# A nanobody against a DUF86 domain-containing protein

The nanobody covers a largely helical surface of its target, a DUF86 domain-containing protein. Aliphatic side chains lie there among acidic and basic ones, and adjoining loops complete the site.

Target sequence: MTRDAAVLLDDILESIEKIEEYARGANERDFKSDGLMQDAILRRLELIGEAVKSIPEKTRSENPRVPWREIAGLRDVLIHAYFGVEPERVWKVVKRDLPALKREATRLRDSLKKR

Starting nanobody sequence: EVQLVESGGGLVQPGGSLRLSCAASGRTFDINSMAWYRQAPGKGRELVAGIRISGITKYADSVKGRFTISRDNAKNTLYLQMNSLRPEDTAVYYCAAGEFIFGSLDGFPAEDMDYWGQGTLVTVSS

Predicted starting complex, target first:
Amino acid sequence: MTRDAAVLLDDILESIEKIEEYARGANERDFKSDGLMQDAILRRLELIGEAVKSIPEKTRSENPRVPWREIAGLRDVLIHAYFGVEPERVWKVVKRDLPALKREATRLRDSLKKR
Amino acid sequence: EVQLVESGGGLVQPGGSLRLSCAASGRTFDINSMAWYRQAPGKGRELVAGIRISGITKYADSVKGRFTISRDNAKNTLYLQMNSLRPEDTAVYYCAAGEFIFGSLDGFPAEDMDYWGQGTLVTVSS
């Protein structure tokens, strides 16, 4: 049984919702000064990238408007083995990239559960 | 802060070629996506081509097969090779860069771009 795309999308959405919870009421300055918040959000972004890598190729090919490669690569962009993580880059992903991902993941998950 | 400087514009005959360059400076580590837009006289600004940090590209239908976007990440320089130029390609061409990785899933909307160059004029005329 595929652990299938709908379950993986639920996992992605759960991680996004946790990020929103962790960041509630915070601004960039708060984020940059809070190492616990940074680690928690980064962990959730990593889980999102890993979940996307596990989504079956059939699902990815049927939804070509989703930028699967770029989502899967979130960790690689955010975590540089030599330099580590720049908090500003993590915060920008949260603010600039995550809203559209949440909308698309919700749409796709809901579409798949109707099947 | 990021600054973008375009170069390579000019006057060219129909059927000719030009290569536009856009050099980024400043906090270039913040740049993930880059694009070229153009604005012809009396018209709105439109996407010409965009490129994600992953290398994925998008082209306006009107330039597919004639224009090629490319990016040298080591030099933080964006290029636009324009071949088989037509009079309708006459416009001010703008380089833009965004801090988003994938942003909106509807391509490269101009409102998502954080940094803009001053533009370089391309005139295609006999």

All structures and binding outcomes described here are computed rather than measured. Residues are numbered sequentially along each chain, not by an antibody scheme.

At the outset, the binder's CDR1 lies near target Glu86 and Arg89, CDR2 meets target Glu70, and CDR3 reaches from the target's Pro67 loop to the helix bearing Lys92, Arg96 and Asp97. Each trial makes one swap in the parent sequence, the best binder design so far, and is judged against it.

## 1. Phe100Lys

Phe100Lys leaves predicted affinity about the same, and the parent sequence stands. In CDR3, phenylalanine only grazes target Arg96 and Asp97, whereas lysine rests against Arg96. Binder Asp30 gains a salt bridge to target Arg89, but binder Asn32 loses its hydrogen bond to that residue, and some packing disappears elsewhere. These changes may cancel.

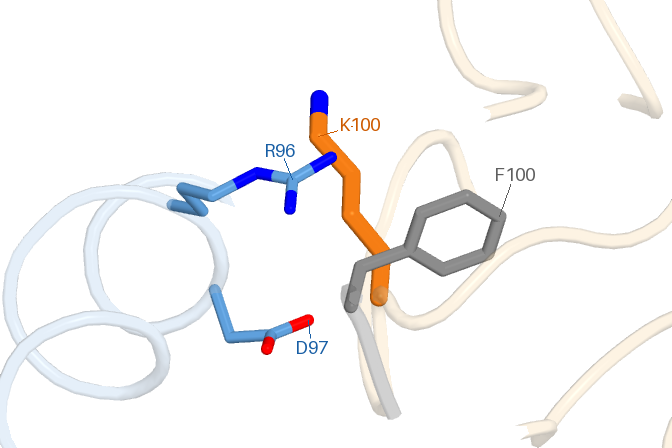
Phe100Lys, with the old side chain in gray, the new one in orange, and target Arg96 and Asp97 in blue. Each close-up shows one of several predicted models, with close polar atoms joined by dashes; the text goes by what most predictions agree on, which may be fewer bonds.

## 2. Ser104Met

Ser104Met is computed to be unfavorable and is dropped. This CDR3 serine makes only glancing contact with target Ala100, and the methionine variant cannot be placed reliably. There may be too little room for a long side chain, though no dependable contacts confirm this.

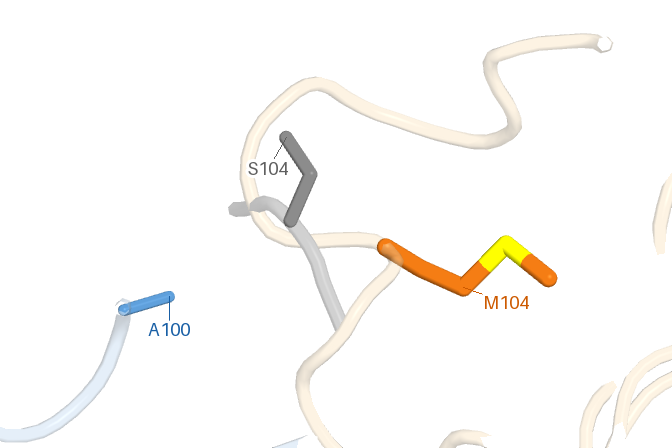
Ser104Met near target Ala100, with the variant laid onto the parent's pose.

## 3. Glu99Asp

With Glu99Asp the modelled interface deteriorates, so glutamate stays in CDR3. It lies against target Lys92 and forms a salt bridge with it. The shorter aspartate pairs with target Arg89, Lys92 and Arg96 but gives up that packing. Binder Asp112 also loses its backbone hydrogen bond to target Arg96, and binder Ile56 its packing against target Arg69. The added charge pairs apparently do not repay these losses.

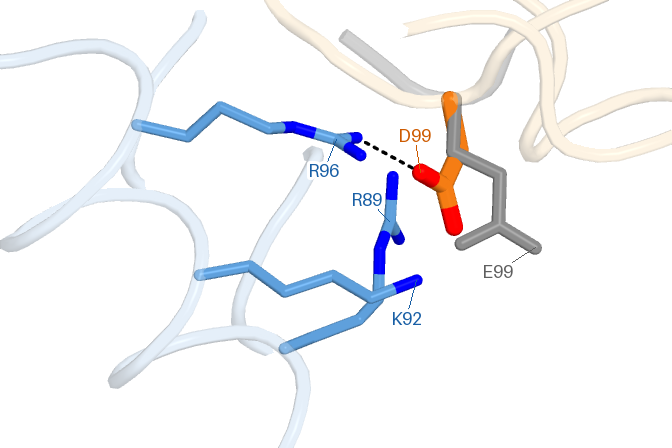
Glu99Asp among target Arg89, Lys92 and Arg96, with the old binder laid onto the new pose.

## 4. Arg27Tyr

Arg27Tyr is inferior by the score and is set aside. The CDR1 arginine only brushes target Glu88, yet the tyrosine variant has no trustworthy pose. So light a contact explains little, although a positive charge may be useful near this acidic patch.

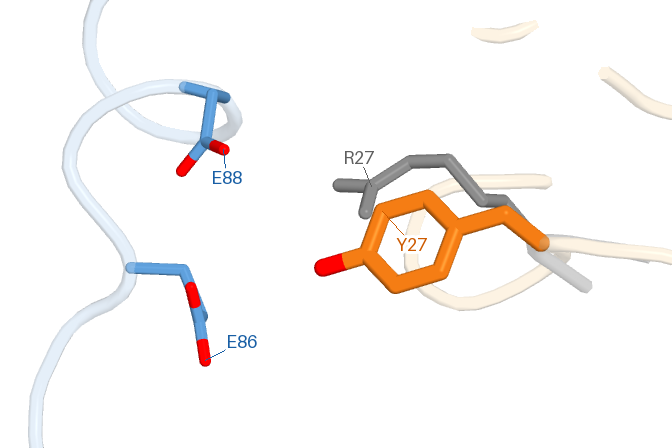
Arg27Tyr near target Glu86 and Glu88, with the variant laid onto the parent's pose.

## 5. Phe102Met

Predicted affinity is higher with Phe102Met, which enters the parent sequence. The CDR3 phenylalanine sits against target Pro67, Asp97 and Leu101, with a backbone hydrogen bond to Asp97. Methionine keeps all of these and also reaches target Ile71 and Ala100, suggesting that a flexible chain fits this mostly nonpolar patch better than a rigid ring.

The pose shifts as well. Binder Arg52 trades its salt bridge with target Glu70 for packing against Pro67 and hydrogen bonds to the backbone of Arg65 and Val66. Binder Asn32 loses its hydrogen bond to target Arg89, and binder Ile56 its packing against target Arg69.

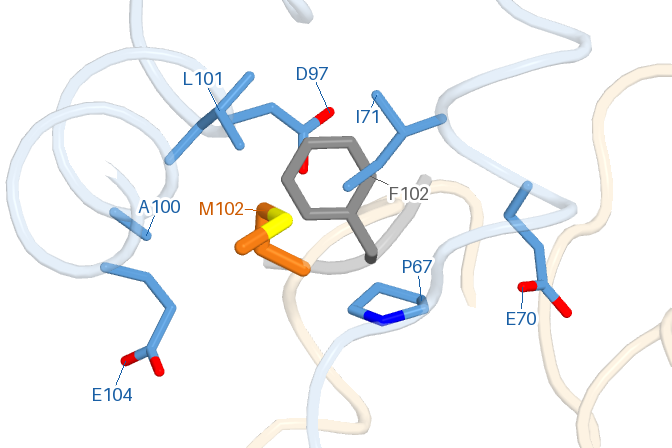
Phe102Met with target Pro67, Ile71, Asp97, Ala100 and Leu101.

## 6. Ile101Thr

Ile101Thr is computed to be strongly unfavorable and is discarded. This CDR3 isoleucine nestles against target Glu70, Ile71 and Asp97, and its backbone hydrogen-bonds to Asp97. With threonine, no convincing pose emerges. Both residues are beta-branched, so the likely cause is threonine's smaller size and polar hydroxyl.

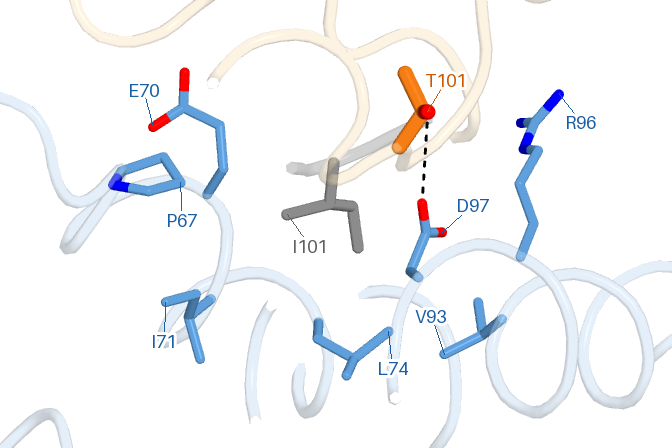
Ile101Thr amid target Glu70, Ile71, Leu74, Val93 and Asp97.

## 7. Phe100Met

The modelled interface improves with Phe100Met, and the swap is carried forward. In the current parent, phenylalanine lies against target Arg96 and Asp97, while methionine packs only against Arg96. No new contact explains the gain. A flexible, uncharged chain may simply sit more comfortably along the arginine.

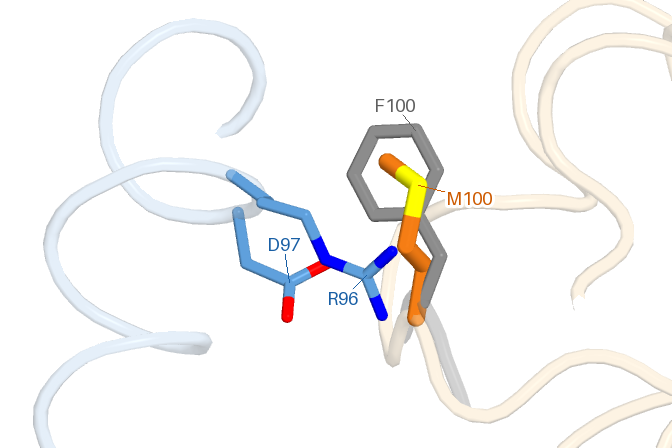
Phe100Met beside target Arg96 and Asp97.

## 8. Ile53Asn

Ile53Asn is roughly equivalent by the score and is not adopted. The CDR2 isoleucine meets target Glu70 through packing and a backbone hydrogen bond. Asparagine scarcely reaches Glu70, and binder Ser54 loses its own hydrogen bond to it. These contacts seem to contribute little on balance, perhaps because water can replace them.

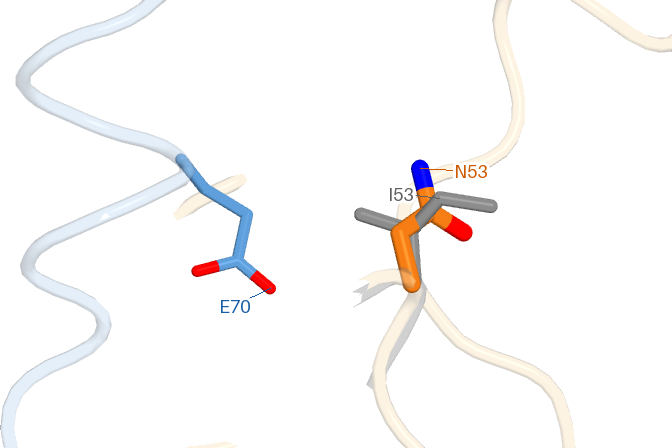
Ile53Asn next to target Glu70.

## 9. Met102Gly

Met102Gly gives far lower predicted affinity and is rejected. Methionine touches target Pro67, Ile71, Asp97, Ala100 and Leu101, whereas the glycine variant finds no reliable placement. Glycine could in principle still make the backbone hydrogen bond to Asp97, so lost packing and a looser CDR3 are the probable causes.

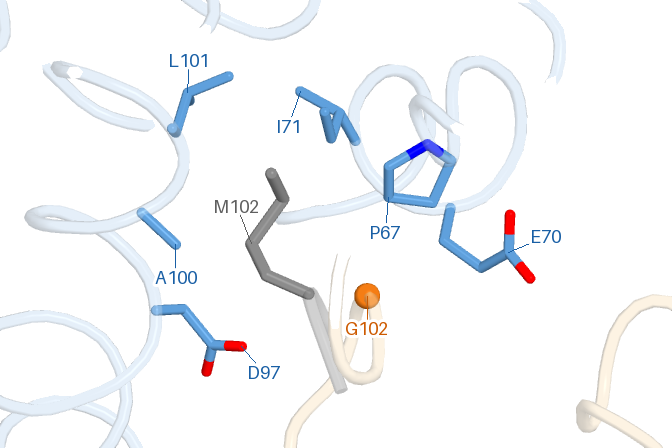
Met102Gly with target Pro67, Ile71, Asp97, Ala100 and Leu101.

## 10. Met102Lys

By the score, Met102Lys is far inferior, and methionine remains. Lysine is also long and flexible, but its variant has no dependable pose. It would presumably bring a charge against target Pro67, Ile71 and Leu101, at a cost in lost hydration that nearby Asp97 does not offset.

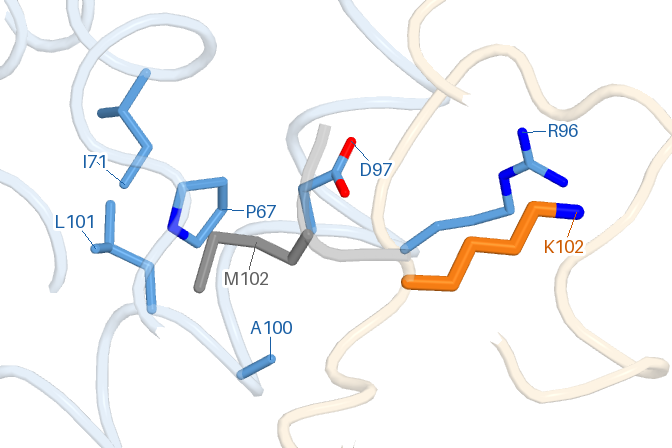
Met102Lys laid onto the parent's pose, near target Pro67, Ile71, Asp97 and Leu101.

## 11. Asp30Tyr

Asp30Tyr is computed to be about neutral, leaving the parent sequence unchanged. The CDR1 aspartate forms a salt bridge with target Arg89 but sits near the like charge of Glu86. Tyrosine lies against target Val77, Glu86 and Arg89 and hydrogen-bonds to Glu86, while binder Arg27, Phe29 and Glu99 gain contacts too. The broader contact may only compensate for the lost charge pair.

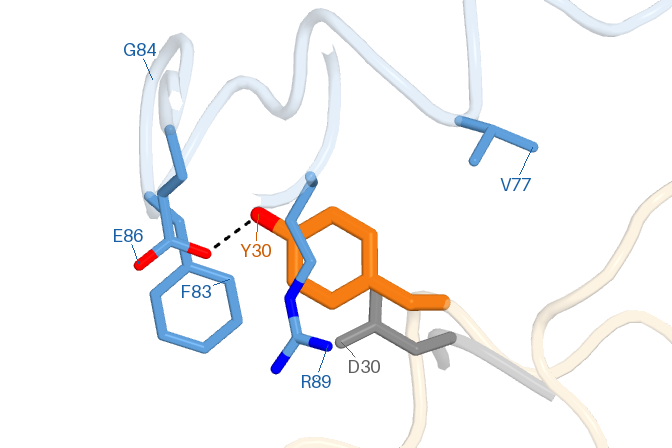
Asp30Tyr near target Val77, Phe83, Glu86 and Arg89.

## 12. Ile53Lys

Predicted affinity hardly moves with Ile53Lys, so isoleucine stays. Both side chains rest against target Glu70, and binder Phe29 gains packing against target Val77. Lysine forms no salt bridge with the glutamate, a reminder that neighboring opposite charges need not pair.

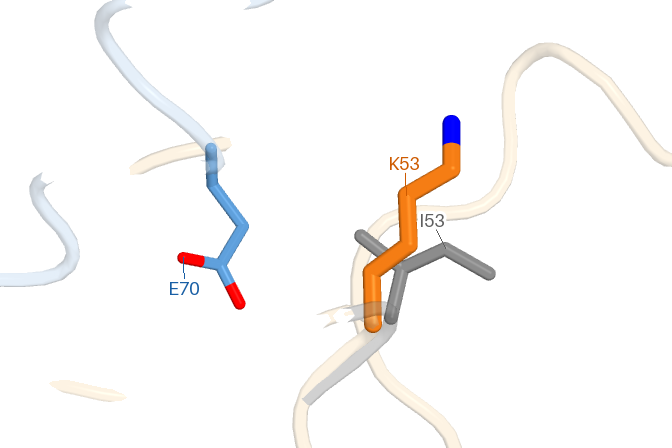
Ile53Lys beside target Glu70.

## 13. Met100Arg

Met100Arg makes the modelled interface deteriorate and is not kept. Arginine preserves methionine's packing against target Arg96, adds a hydrogen bond to that residue's backbone, and forms a salt bridge with target Asp97. Those gains may be outweighed by the cost of dehydrating a positive group and holding it beside another arginine.

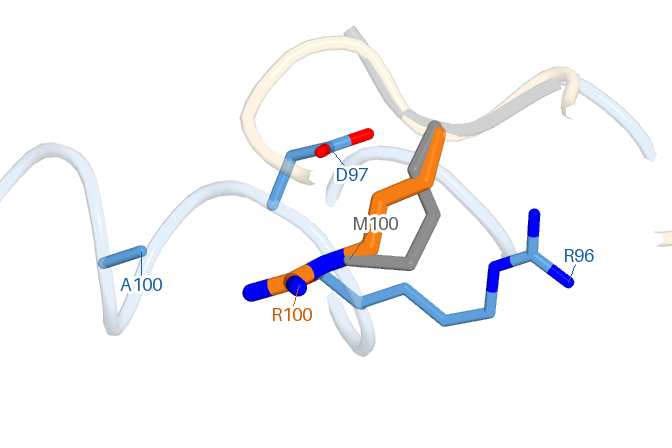
Met100Arg with target Arg96, Asp97 and Ala100.

## 14. Arg52Met

Arg52Met is superior by the score and joins the parent sequence. The CDR2 arginine hydrogen-bonds to the backbone of target Pro64, Arg65 and Val66 and lies against Pro67 and Glu70. Methionine retains only the Glu70 packing.

Other contacts rearrange. Binder Ile56 now meets target Pro67, binder Met100 meets target Asp97, and binder Ser104 hydrogen-bonds to the backbone of target Arg65. In exchange, Arg65 loses its packing with binder Leu105 and its salt bridge with binder Asp106. Removing a bulky charged group plausibly lets the neighboring residues settle better.

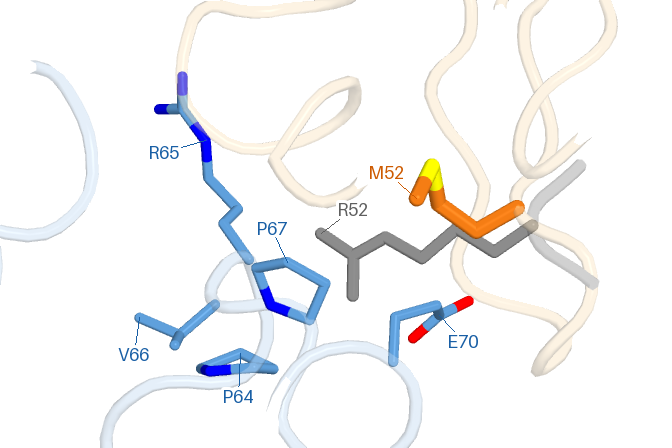
Arg52Met near target Pro64, Arg65, Val66, Pro67 and Glu70.

## 15. Asn32Phe

With Asn32Phe the modelled interface deteriorates sharply, and the swap is dropped. The CDR1 asparagine lightly touches target Glu70, Val77 and Arg89. Phenylalanine makes no persistent target contact, and binder Ile101 loses its packing against target Ile71. The large ring may disturb the seating of CDR3.

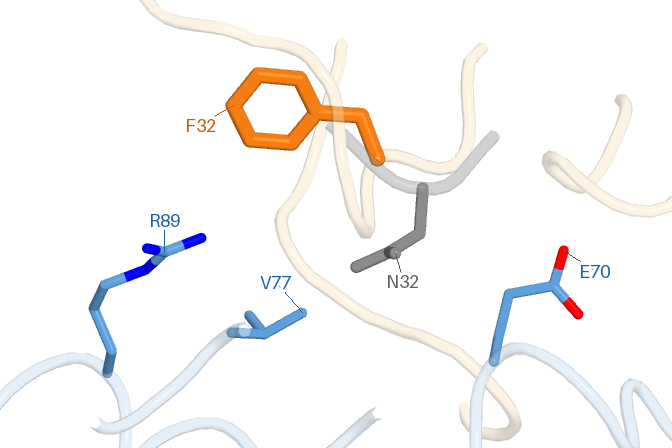
Asn32Phe with target Glu70, Val77 and Arg89.

## 16. Ile53Ser

Ile53Ser is about level by the score, and the parent sequence is retained. Serine replaces isoleucine's packing against target Glu70 with a hydrogen bond. Together with asparagine and lysine, it suggests a position largely indifferent to how it meets the glutamate.

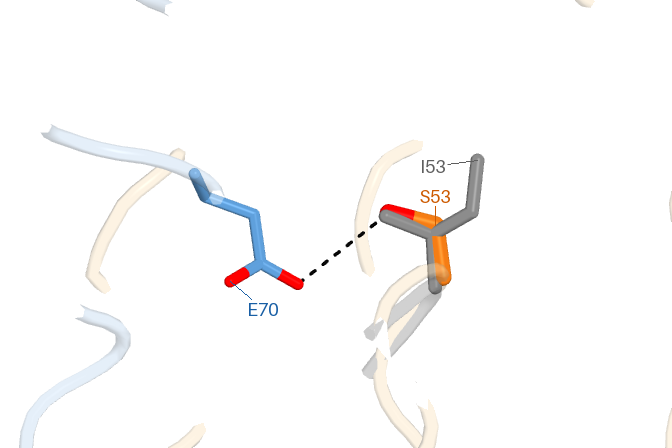
Ile53Ser next to target Glu70.

## 17. Ser33Ala

Predicted affinity is lower with Ser33Ala, so serine remains. Neither residue holds a lasting target contact from this CDR1 position. Binder Met100 nevertheless loses its packing against target Arg96 and Asp97, and binder Ser104 its hydrogen bond to target Arg65, while binder Leu105 and Asp112 gain contacts. The effect looks indirect, perhaps because the hydroxyl supports the binder's loop shape.

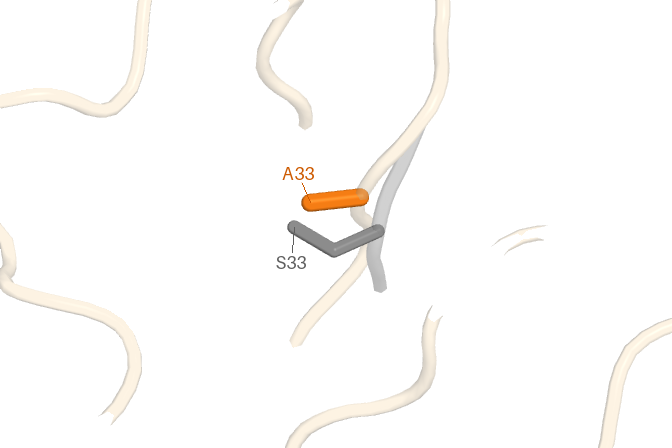
Ser33Ala, with no target residue close enough to be drawn.

## The resulting design

The best design overall is Arg52Met/Phe100Met/Phe102Met. It is far superior to the starting nanobody by the score, and its interface is predicted with confidence.

Final sequence: EVQLVESGGGLVQPGGSLRLSCAASGRTFDINSMAWYRQAPGKGRELVAGIMISGITKYADSVKGRFTISRDNAKNTLYLQMNSLRPEDTAVYYCAAGEMIMGSLDGFPAEDMDYWGQGTLVTVSS

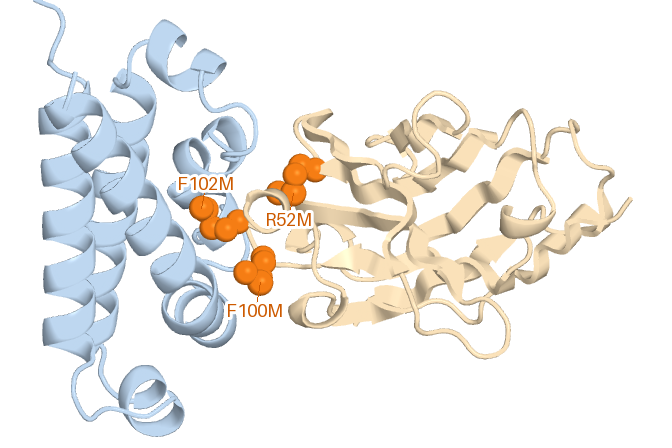
The whole final complex, with the target in pale blue, the binder in pale orange and the Arg52Met/Phe100Met/Phe102Met side chains as orange spheres.

## What this target wants from a binder

The predictions favor a nonpolar CDR3 core at binder positions 101 and 102. Isoleucine at 101 covers target Ile71, Leu74 and Val93, methionine at 102 covers target Pro67, Ile71, Ala100 and Leu101, and both backbones hydrogen-bond to target Asp97. Flexible, uncharged methionine is also preferred at binder position 100, against target Arg96 and Asp97, and at binder position 52, against target Glu70.

Around this core, binder Asp30, Glu99, Asp106 and Asp114 pair with the target's basic side chains, and glutamate is favored over aspartate at 99. Binder position 53 tolerates varied side chains, and position 30 accepts tyrosine.

The predictions argue against threonine at binder position 101, glycine or lysine at 102, arginine in place of methionine at 52 or 100, and bulky replacements at 32 or 104. They also favor keeping binder Arg27, which pairs with target Glu86 in the final design, and binder Ser33. On this surface, well-fitted nonpolar side chains appear to be a better guide to predicted affinity than added salt bridges.